Scientist: The target is a RelE/StbE family mRNA interferase toxin of a type II toxin-antitoxin system, from candidate phyla bacteria.

Target sequence: MTIFYAKRFLKQYQKAPKYIHESFDERLKLFLENRSHPSLHYHPLHGPFEGKVSINVTGDWRTIFLEEKNGDLRFFAIGTHSELYK

Starting nanobody, numbered sequentially: QVQLVESGGGSVQAGGSLRLSCAASGTTFNIIQMGWFRQAPGKEREGVAALDRIARFTYYADSVKGRFTVSLDNAKNTVYLQMNSLKPEDTALYYCAAATPSNVRFSIESDYDYWGQGTQVTVSA

Predicted complex (target, then binder):
Amino acid sequence: MTIFYAKRFLKQYQKAPKYIHESFDERLKLFLENRSHPSLHYHPLHGPFEGKVSINVTGDWRTIFLEEKNGDLRFFAIGTHSELYK
Amino acid sequence: QVQLVESGGGSVQAGGSLRLSCAASGTTFNIIQMGWFRQAPGKEREGVAALDRIARFTYYADSVKGRFTVSLDNAKNTVYLQMNSLKPEDTALYYCAAATPSNVRFSIESDYDYWGQGTQVTVSA
């Protein structure tokens, strides 16, 4: 499994506070252990993010990624709900 | 401009341990992944281990899994390779490498932008 990051994700991640970085690491570990864990709020997206999925980083922050068939992950965005779905 | 400086190489008997260090300096904020390659005499350089700085996700070649551990000290911009249970076949010149773009495959040399000069590890039987 390889993890890839889009430029948008990297920019948003760089600007995010430290507690978001720490929560992202914890959420990703939880996702890899149990992608259906209720606290993740894993769900498919539609519209501009068609084919991608969302999980919670915190109560307000989300991360958006693609699960490739080979098990690879591709992260596209991270931000607050309002920033991502304007 | 990123500079990578390796240290910690040396000679050890089989079964021994060594810890390699790679300090990154310069414009390091864009480095996504840091890793280790090695080249034994007469062989092609191969990927050994790498660490994704975003997710702290680690990658290992099958030949070193369970024996080698890669880790990161973000405060010092330094990646480490702890090598335990060393074997004569681990003898090689070990290179630190760093990548700034997305889509980095841990064992693919051309995906890495910056390289150290290498540190020798010699494991005697």
């Amino acid at each position: 499994m390889t993890i890839f990051y889009a430029k948008r994700f990297l920019k948003q991640y760089q600007k995010a506070p430290k507690y978001i970085h720490e929560s992202f690491d914890e959420r990703l570990k939880l996702f890899l252990e149990n992608r259906s864990h209720p606290s993740l709020h894993y769900h498919p997206l539609h519209g501009p993010f068609e084919g991608k999925v969302s999980i919670n980083v915190t109560g307000d922050w989300r991360t958006i990624f693609l699960e490739e068939k080979n098990g690879d992950l591709r992260f596209f965005a991270i931000g607050t709900h309002s920033e991502l779905y304007k | 401009q990123v500079q990578l400086v390796e240290s910690g190489g040396g000679s050890v008997q089989a079964g021994g341990s060594l810890r390699l260090s790679c300090a990154a300096s310069g414009t390091t904020f864009n480095i996504i992944q840091m890793g280790w390659f090695r080249q034994a005499p007469g062989k092609e350089r191969e990927g050994v281990a790498a660490l994704d700085r975003i997710a702290r996700f680690t990658y290992y070649a099958d030949s070193v899994k369970g024996r080698f551990t890669v880790s990161l000290d973000n405060a010092k911009n330094t990646v480490y390779l702890q090598m335990n249970s060393l074997k004569p076949e681990d003898t090689a010149l070990y290179y630190c490498a760093a990548a700034t773009p997305s889509n980095v495959r841990f064992s693919i040399e051309s995906d890495y932008d910056y390289w150290g000069q290498g540190t020798q590890v010699t494991v005697s039987a």

Colleague: Every structure here is modeled, and every verdict on binding is a prediction, not a measurement.

Scientist: In the nanobody, D52 hydrogen-bonds to target Y5, S102 bonds to that residue's backbone, and I54 nestles against target Y5, F9, L10 and Y13. What's the likely effect of D52S/I54S/S102G?

Colleague: Likely a large loss in binding, with no reliable pose. Shrinking all three side chains probably strips support from around target Y5, though their separate effects are unknown.

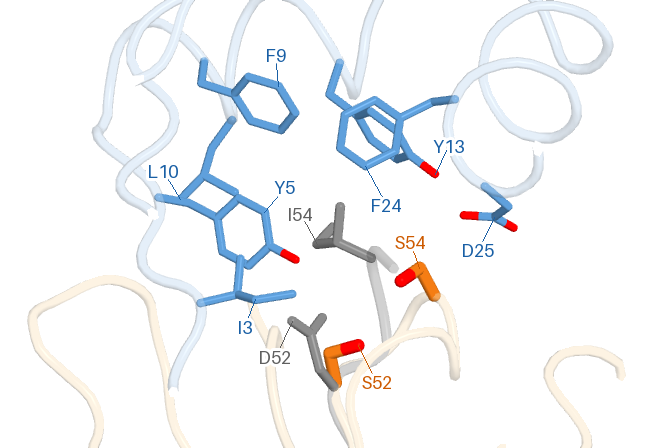
I54S and D52S overlaid on the earlier pose near target Y5 and Y13, with old side chains gray, new ones orange and target residues blue. Each close-up shows one of several predicted models, with close polar atoms joined by dashes; the text goes by what most predictions agree on, which may be fewer bonds.

Scientist: Besides I54, binder A55 grazes target I3, Y5, F24, D25 and L28, while Y59 rests on target T2 and hydrogen-bonds to the I3 backbone. Does I54L/A55G/Y59I retain less affinity than the running best?

Colleague: Yes, far less is predicted, and its placement is uncertain. Leucine branches differently, glycine adds flexibility and isoleucine lacks a hydroxyl; any could matter.

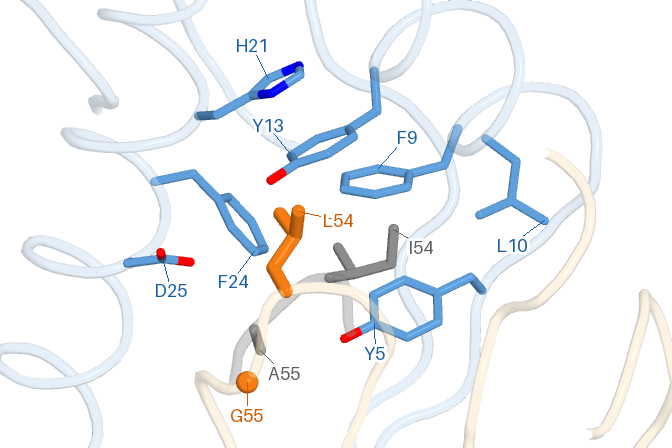
I54L and A55G overlaid on the earlier pose near target Y5, Y13 and F24.

Scientist: Does Y59H alone, at that contact with target T2 and I3, show enhanced affinity?

Colleague: No, predicted affinity is diminished. Histidine makes no lasting contact, perhaps because it is too short. Binder I54 also loses its backbone hydrogen bond to target Y13, and binder N103 its bond to target R74.

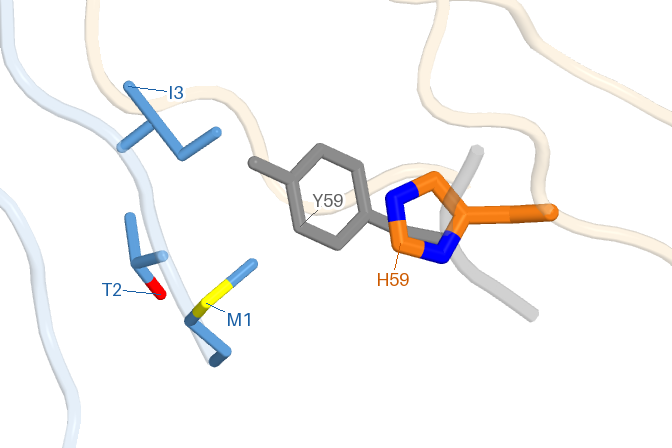
Y59H beside target M1, T2 and I3.

Scientist: Binder F29 just brushes target Q14. Would F29L/I54V/Y59M, which also alters the contacts at 54 and 59, tighten or loosen the grip?

Colleague: Loosen it greatly, in a model that finds no dependable pose. Valine may underfill its hydrophobic site and methionine can't copy tyrosine's bond, but neither is tested alone.

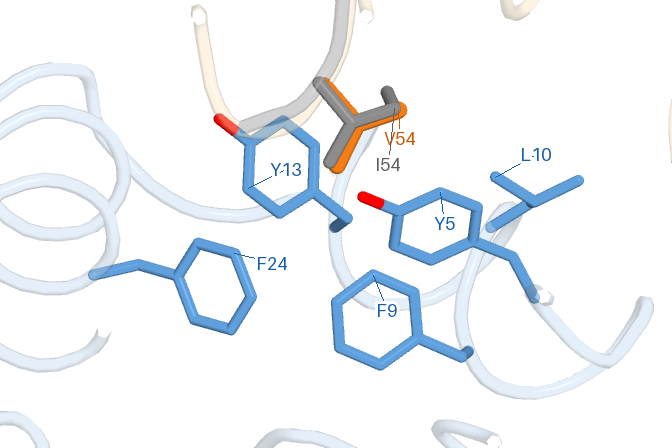
I54V among target Y5, F9, L10 and Y13.

Scientist: If Y59L, opposite target T2 and I3, were the only difference from the running best, would binding remain the same?

Colleague: No, it is predicted to fall sharply, leaving no convincing pose. Hydrophobic bulk apparently can't replace a ring with a hydrogen-bonding tip.

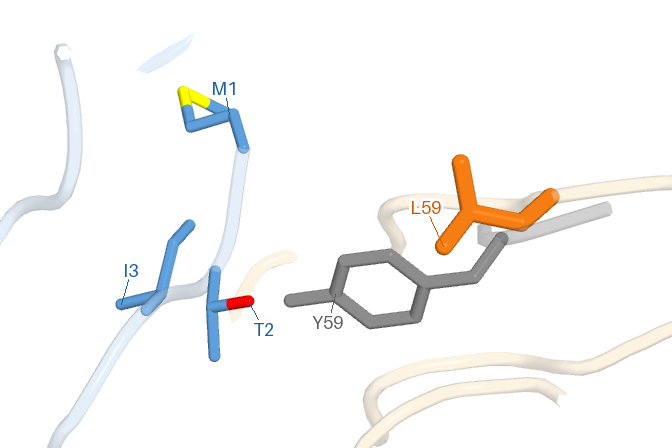
Y59L near target M1, T2 and I3.

Scientist: What's the likely effect of Y59V at the same site?

Colleague: Likely a loss in binding, and the pose is again doubtful. Valine is short and nonpolar, so it presumably can't bond to the target's backbone.

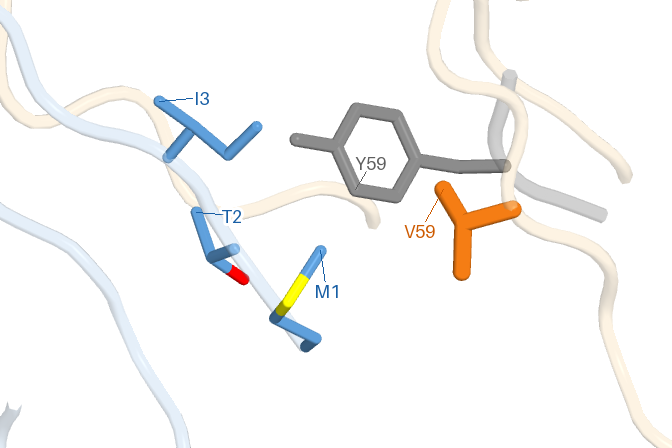
Y59V opposite target M1, T2 and I3.

Scientist: Binder F57 lies against target M1, I3 and L32. Does F57Y retain less affinity than the running best?

Colleague: No, it is predicted to hold more, and becomes the running best. Tyrosine keeps those contacts, while binder P101 settles onto target L10 and binder S102 lets go of target Y5. The hydroxyl has no evident partner, so the gain may come from a subtle repositioning.

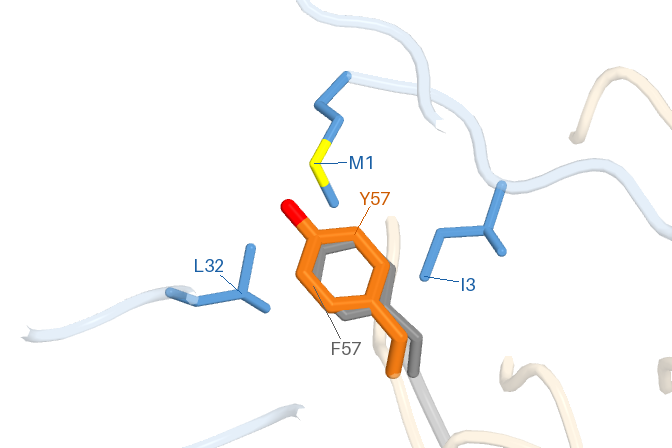
F57Y against target M1, I3 and L32.

Scientist: With Y57 in place, Y59 still holds target T2 and the I3 backbone. Does Y59N show enhanced affinity?

Colleague: No, it is computed to be diminished. Asparagine bonds to the backbone of target M1 instead, and binder I32 now meets target Y5. These evidently don't make up for tyrosine's reach and packing.

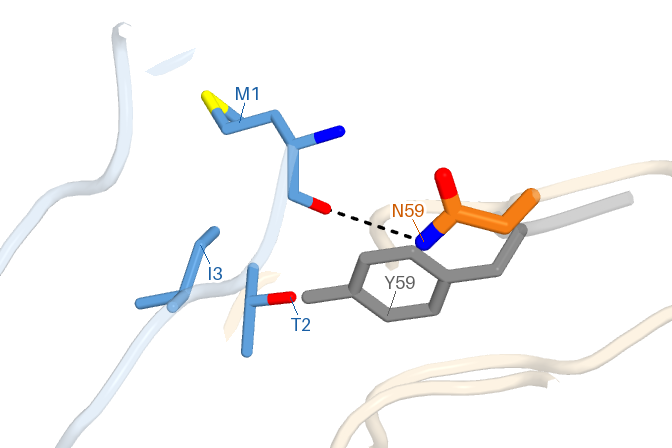
Y59N alongside target M1, T2 and I3.

Scientist: Would F29S, at that glancing contact with target Q14, tighten or loosen the grip?

Colleague: Tighten it, by prediction, so this mutant is the new running best. Serine has no persistent contact with the target, and the contacts don't explain the gain.

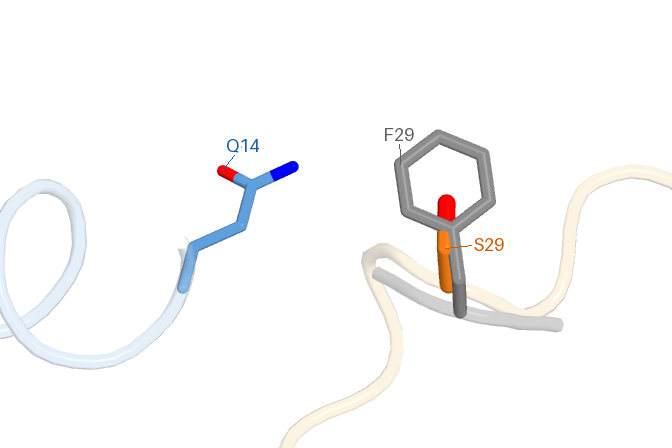
F29S near target Q14.

Scientist: Binder R53 has no stable partner, Y57 covers target M1, I3 and L32, and V104 skims target T2 and F4. With R53P/Y57F/V104L, would binding remain the same?

Colleague: No, a steep decrease is expected, with no trustworthy pose. The mutant undoes the favorable F57Y, and proline could distort the CDR2 loop, but the causes can't be separated.

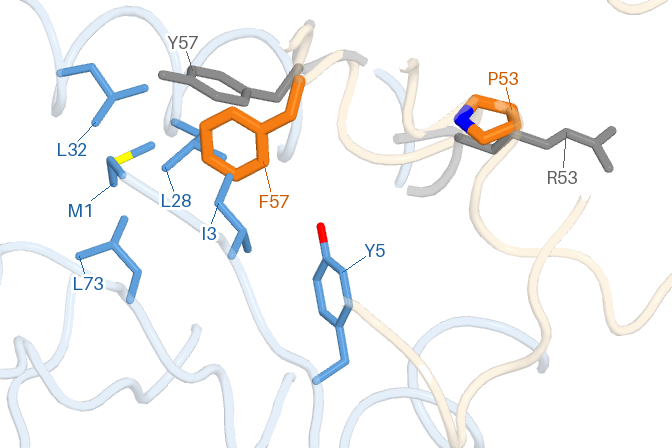
Y57F and R53P overlaid on the earlier pose near target M1, I3, Y5 and L32.

Scientist: Close to R53, binder A55 now hydrogen-bonds through its backbone to target Y5, and R56 forms a salt bridge with target D25. What's the likely effect of R53S/A55L/R56L?

Colleague: Likely a large loss in binding, and the model can't place it reliably. Leucine at 56 can't pair with an acid, and leucine at 55 may crowd a tight spot. Either could contribute, as could R53S.

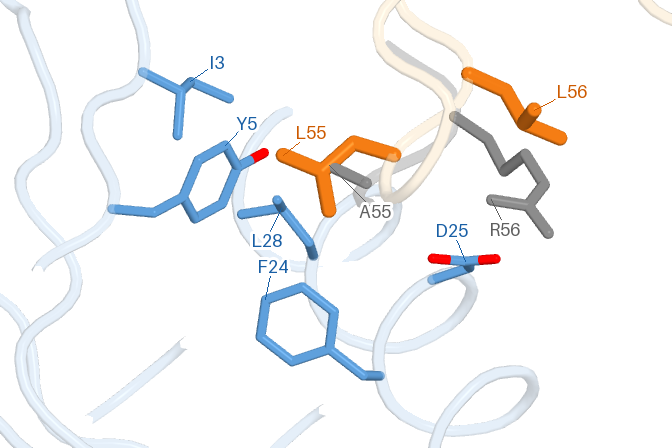
A55L and R56L near target Y5, F24, D25 and L28.

Scientist: Binder I54 still sits among target Y5, F9, L10 and Y13. Does I54T retain less affinity than the running best?

Colleague: Yes, much less is predicted, with no settled pose. Threonine is branched like isoleucine but smaller and polar, which probably suits this greasy patch poorly. Since the mutant containing I54L also fared badly, exact shape may count too.

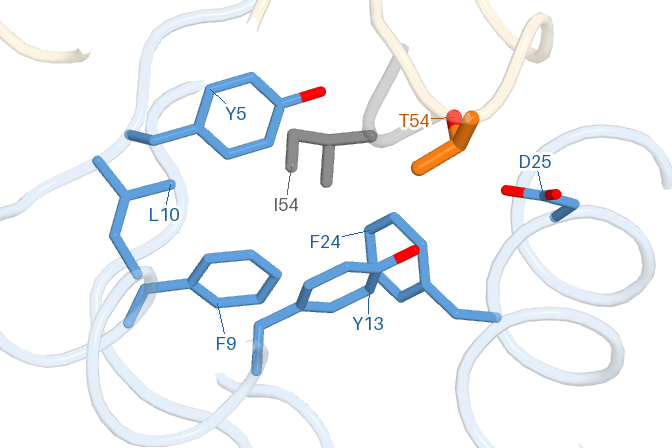
I54T overlaid on the earlier pose near target Y5, F9, L10 and Y13.

Scientist: Does Y57W, on the patch formed by target M1, I3 and L32, show enhanced affinity?

Colleague: No, predicted affinity is greatly diminished. Tryptophan keeps that packing and bonds to the M1 backbone, and binder S102 regains bonds to target Y5. However, binder R56 no longer packs against target D25, nor P101 against L10. The larger ring may shift the fit, though the contacts hardly explain so large a drop.

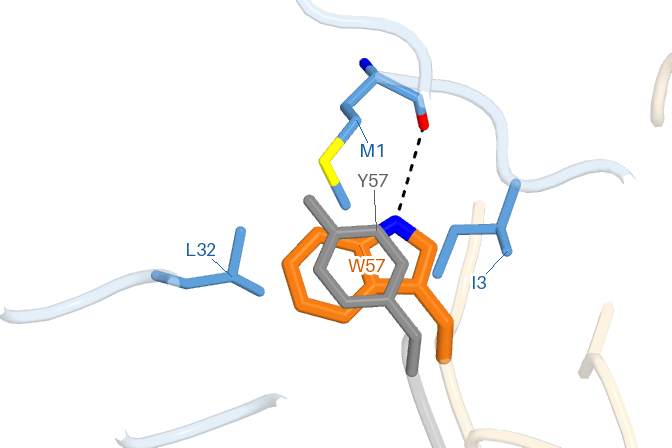
Y57W against target M1, I3 and L32.

Scientist: Binder R105 leans on target F4, and D111 has no regular partner. Would Y57S/R105G/D111N, which also changes the residue on that patch, tighten or loosen the grip?

Colleague: Loosen it markedly, according to the prediction, and no credible pose emerges. Losing both the ring at 57 and the long side chain at 105 plausibly removes too much packing.

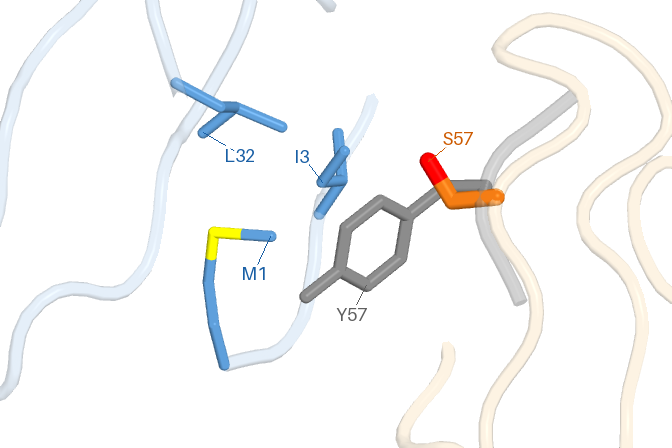
Y57S facing target M1, I3 and L32.

Scientist: Binder I32 makes no sustained contact in the running best. If I32Y were the only difference, would binding remain the same?

Colleague: No, it is predicted to drop substantially, even though tyrosine reaches target L10 and hydrogen-bonds to Q14. Its bulk may disturb neighboring loops, but that is a guess. Added contacts don't guarantee a better fit.

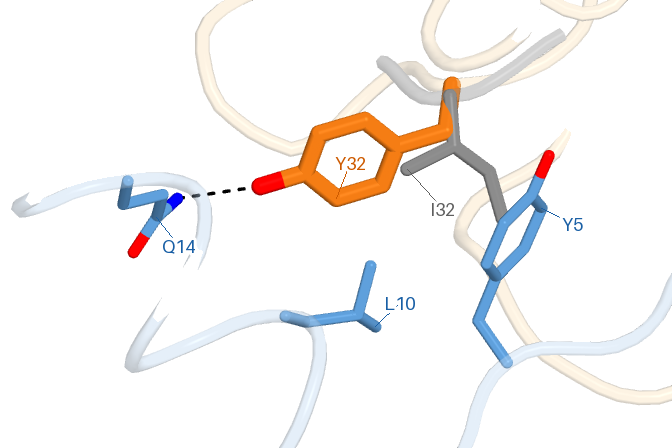
I32Y near target Y5, L10 and Q14.

Scientist: Binder Q33, S102 and D111 all lack steady contact with the target at this point. What's the likely effect of Q33M/S102G/D111N?

Colleague: Likely a gain in binding, making it the running best. The new residues don't engage the target either, but binder R105 gains a hydrogen bond to target T2. An indirect adjustment of the CDR3 loop is plausible, with no single substitution creditable. S102G and D111N each appeared in a poor mutant earlier, which shows how little a combination reveals about its parts.

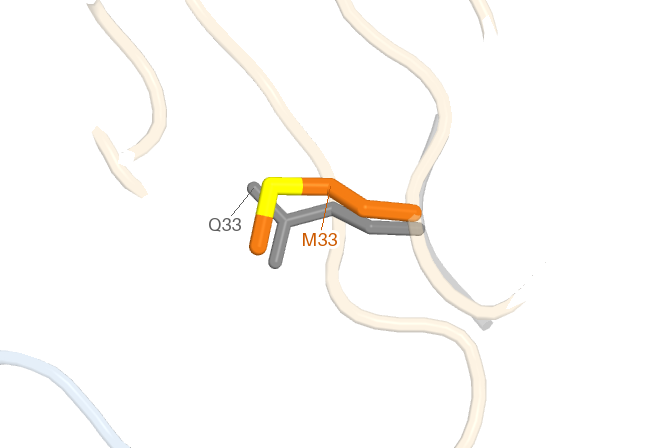
Q33M, with no target residue close enough to be drawn.

Scientist: Which design is best overall?

Colleague: The one carrying F29S/Q33M/F57Y/S102G/D111N, which is predicted to bind far better than the start, with a confidently modeled interface.

Final sequence: QVQLVESGGGSVQAGGSLRLSCAASGTTSNIIMMGWFRQAPGKEREGVAALDRIARYTYYADSVKGRFTVSLDNAKNTVYLQMNSLKPEDTALYYCAAATPGNVRFSIESNYDYWGQGTQVTVSA

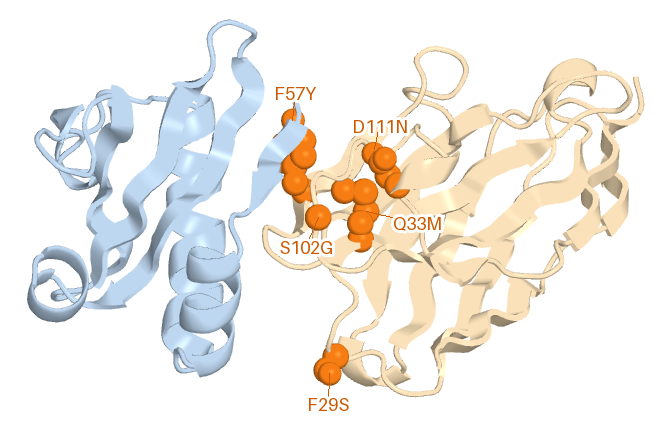
The final complex, with the target pale blue, the binder pale orange and side chains that differ from the start as orange spheres.

Scientist: So what does this target want from a binder?

Colleague: The predictions favor a closely fitted CDR2 against the target's first strand and nearby helices. Binder 54 does best as isoleucine, against target Y5, L10 and Y13. Position 57 prefers tyrosine, over phenylalanine and especially tryptophan, on target M1, I3 and L32. Position 59 also wants tyrosine, to cover target T2 and bond to the I3 backbone.

Around these, binder D52 and the A55 backbone bond to target Y5, and R56 supplies a positive charge for target D25. In CDR3, P101 meets target L10, N103 and R105 flank target F4, N103 bonds to target R74, and R105 bonds to target T2 and pairs with D72. None of these supporting positions was changed alone, so their requirements are less certain.

The predictions argue against a small polar residue at 54, tryptophan at 57, shorter or aliphatic replacements at 59, and tyrosine at 32. They favor preserving the core contacts, with gains coming from a modest change at 57 and from positions that touch the target little or not at all.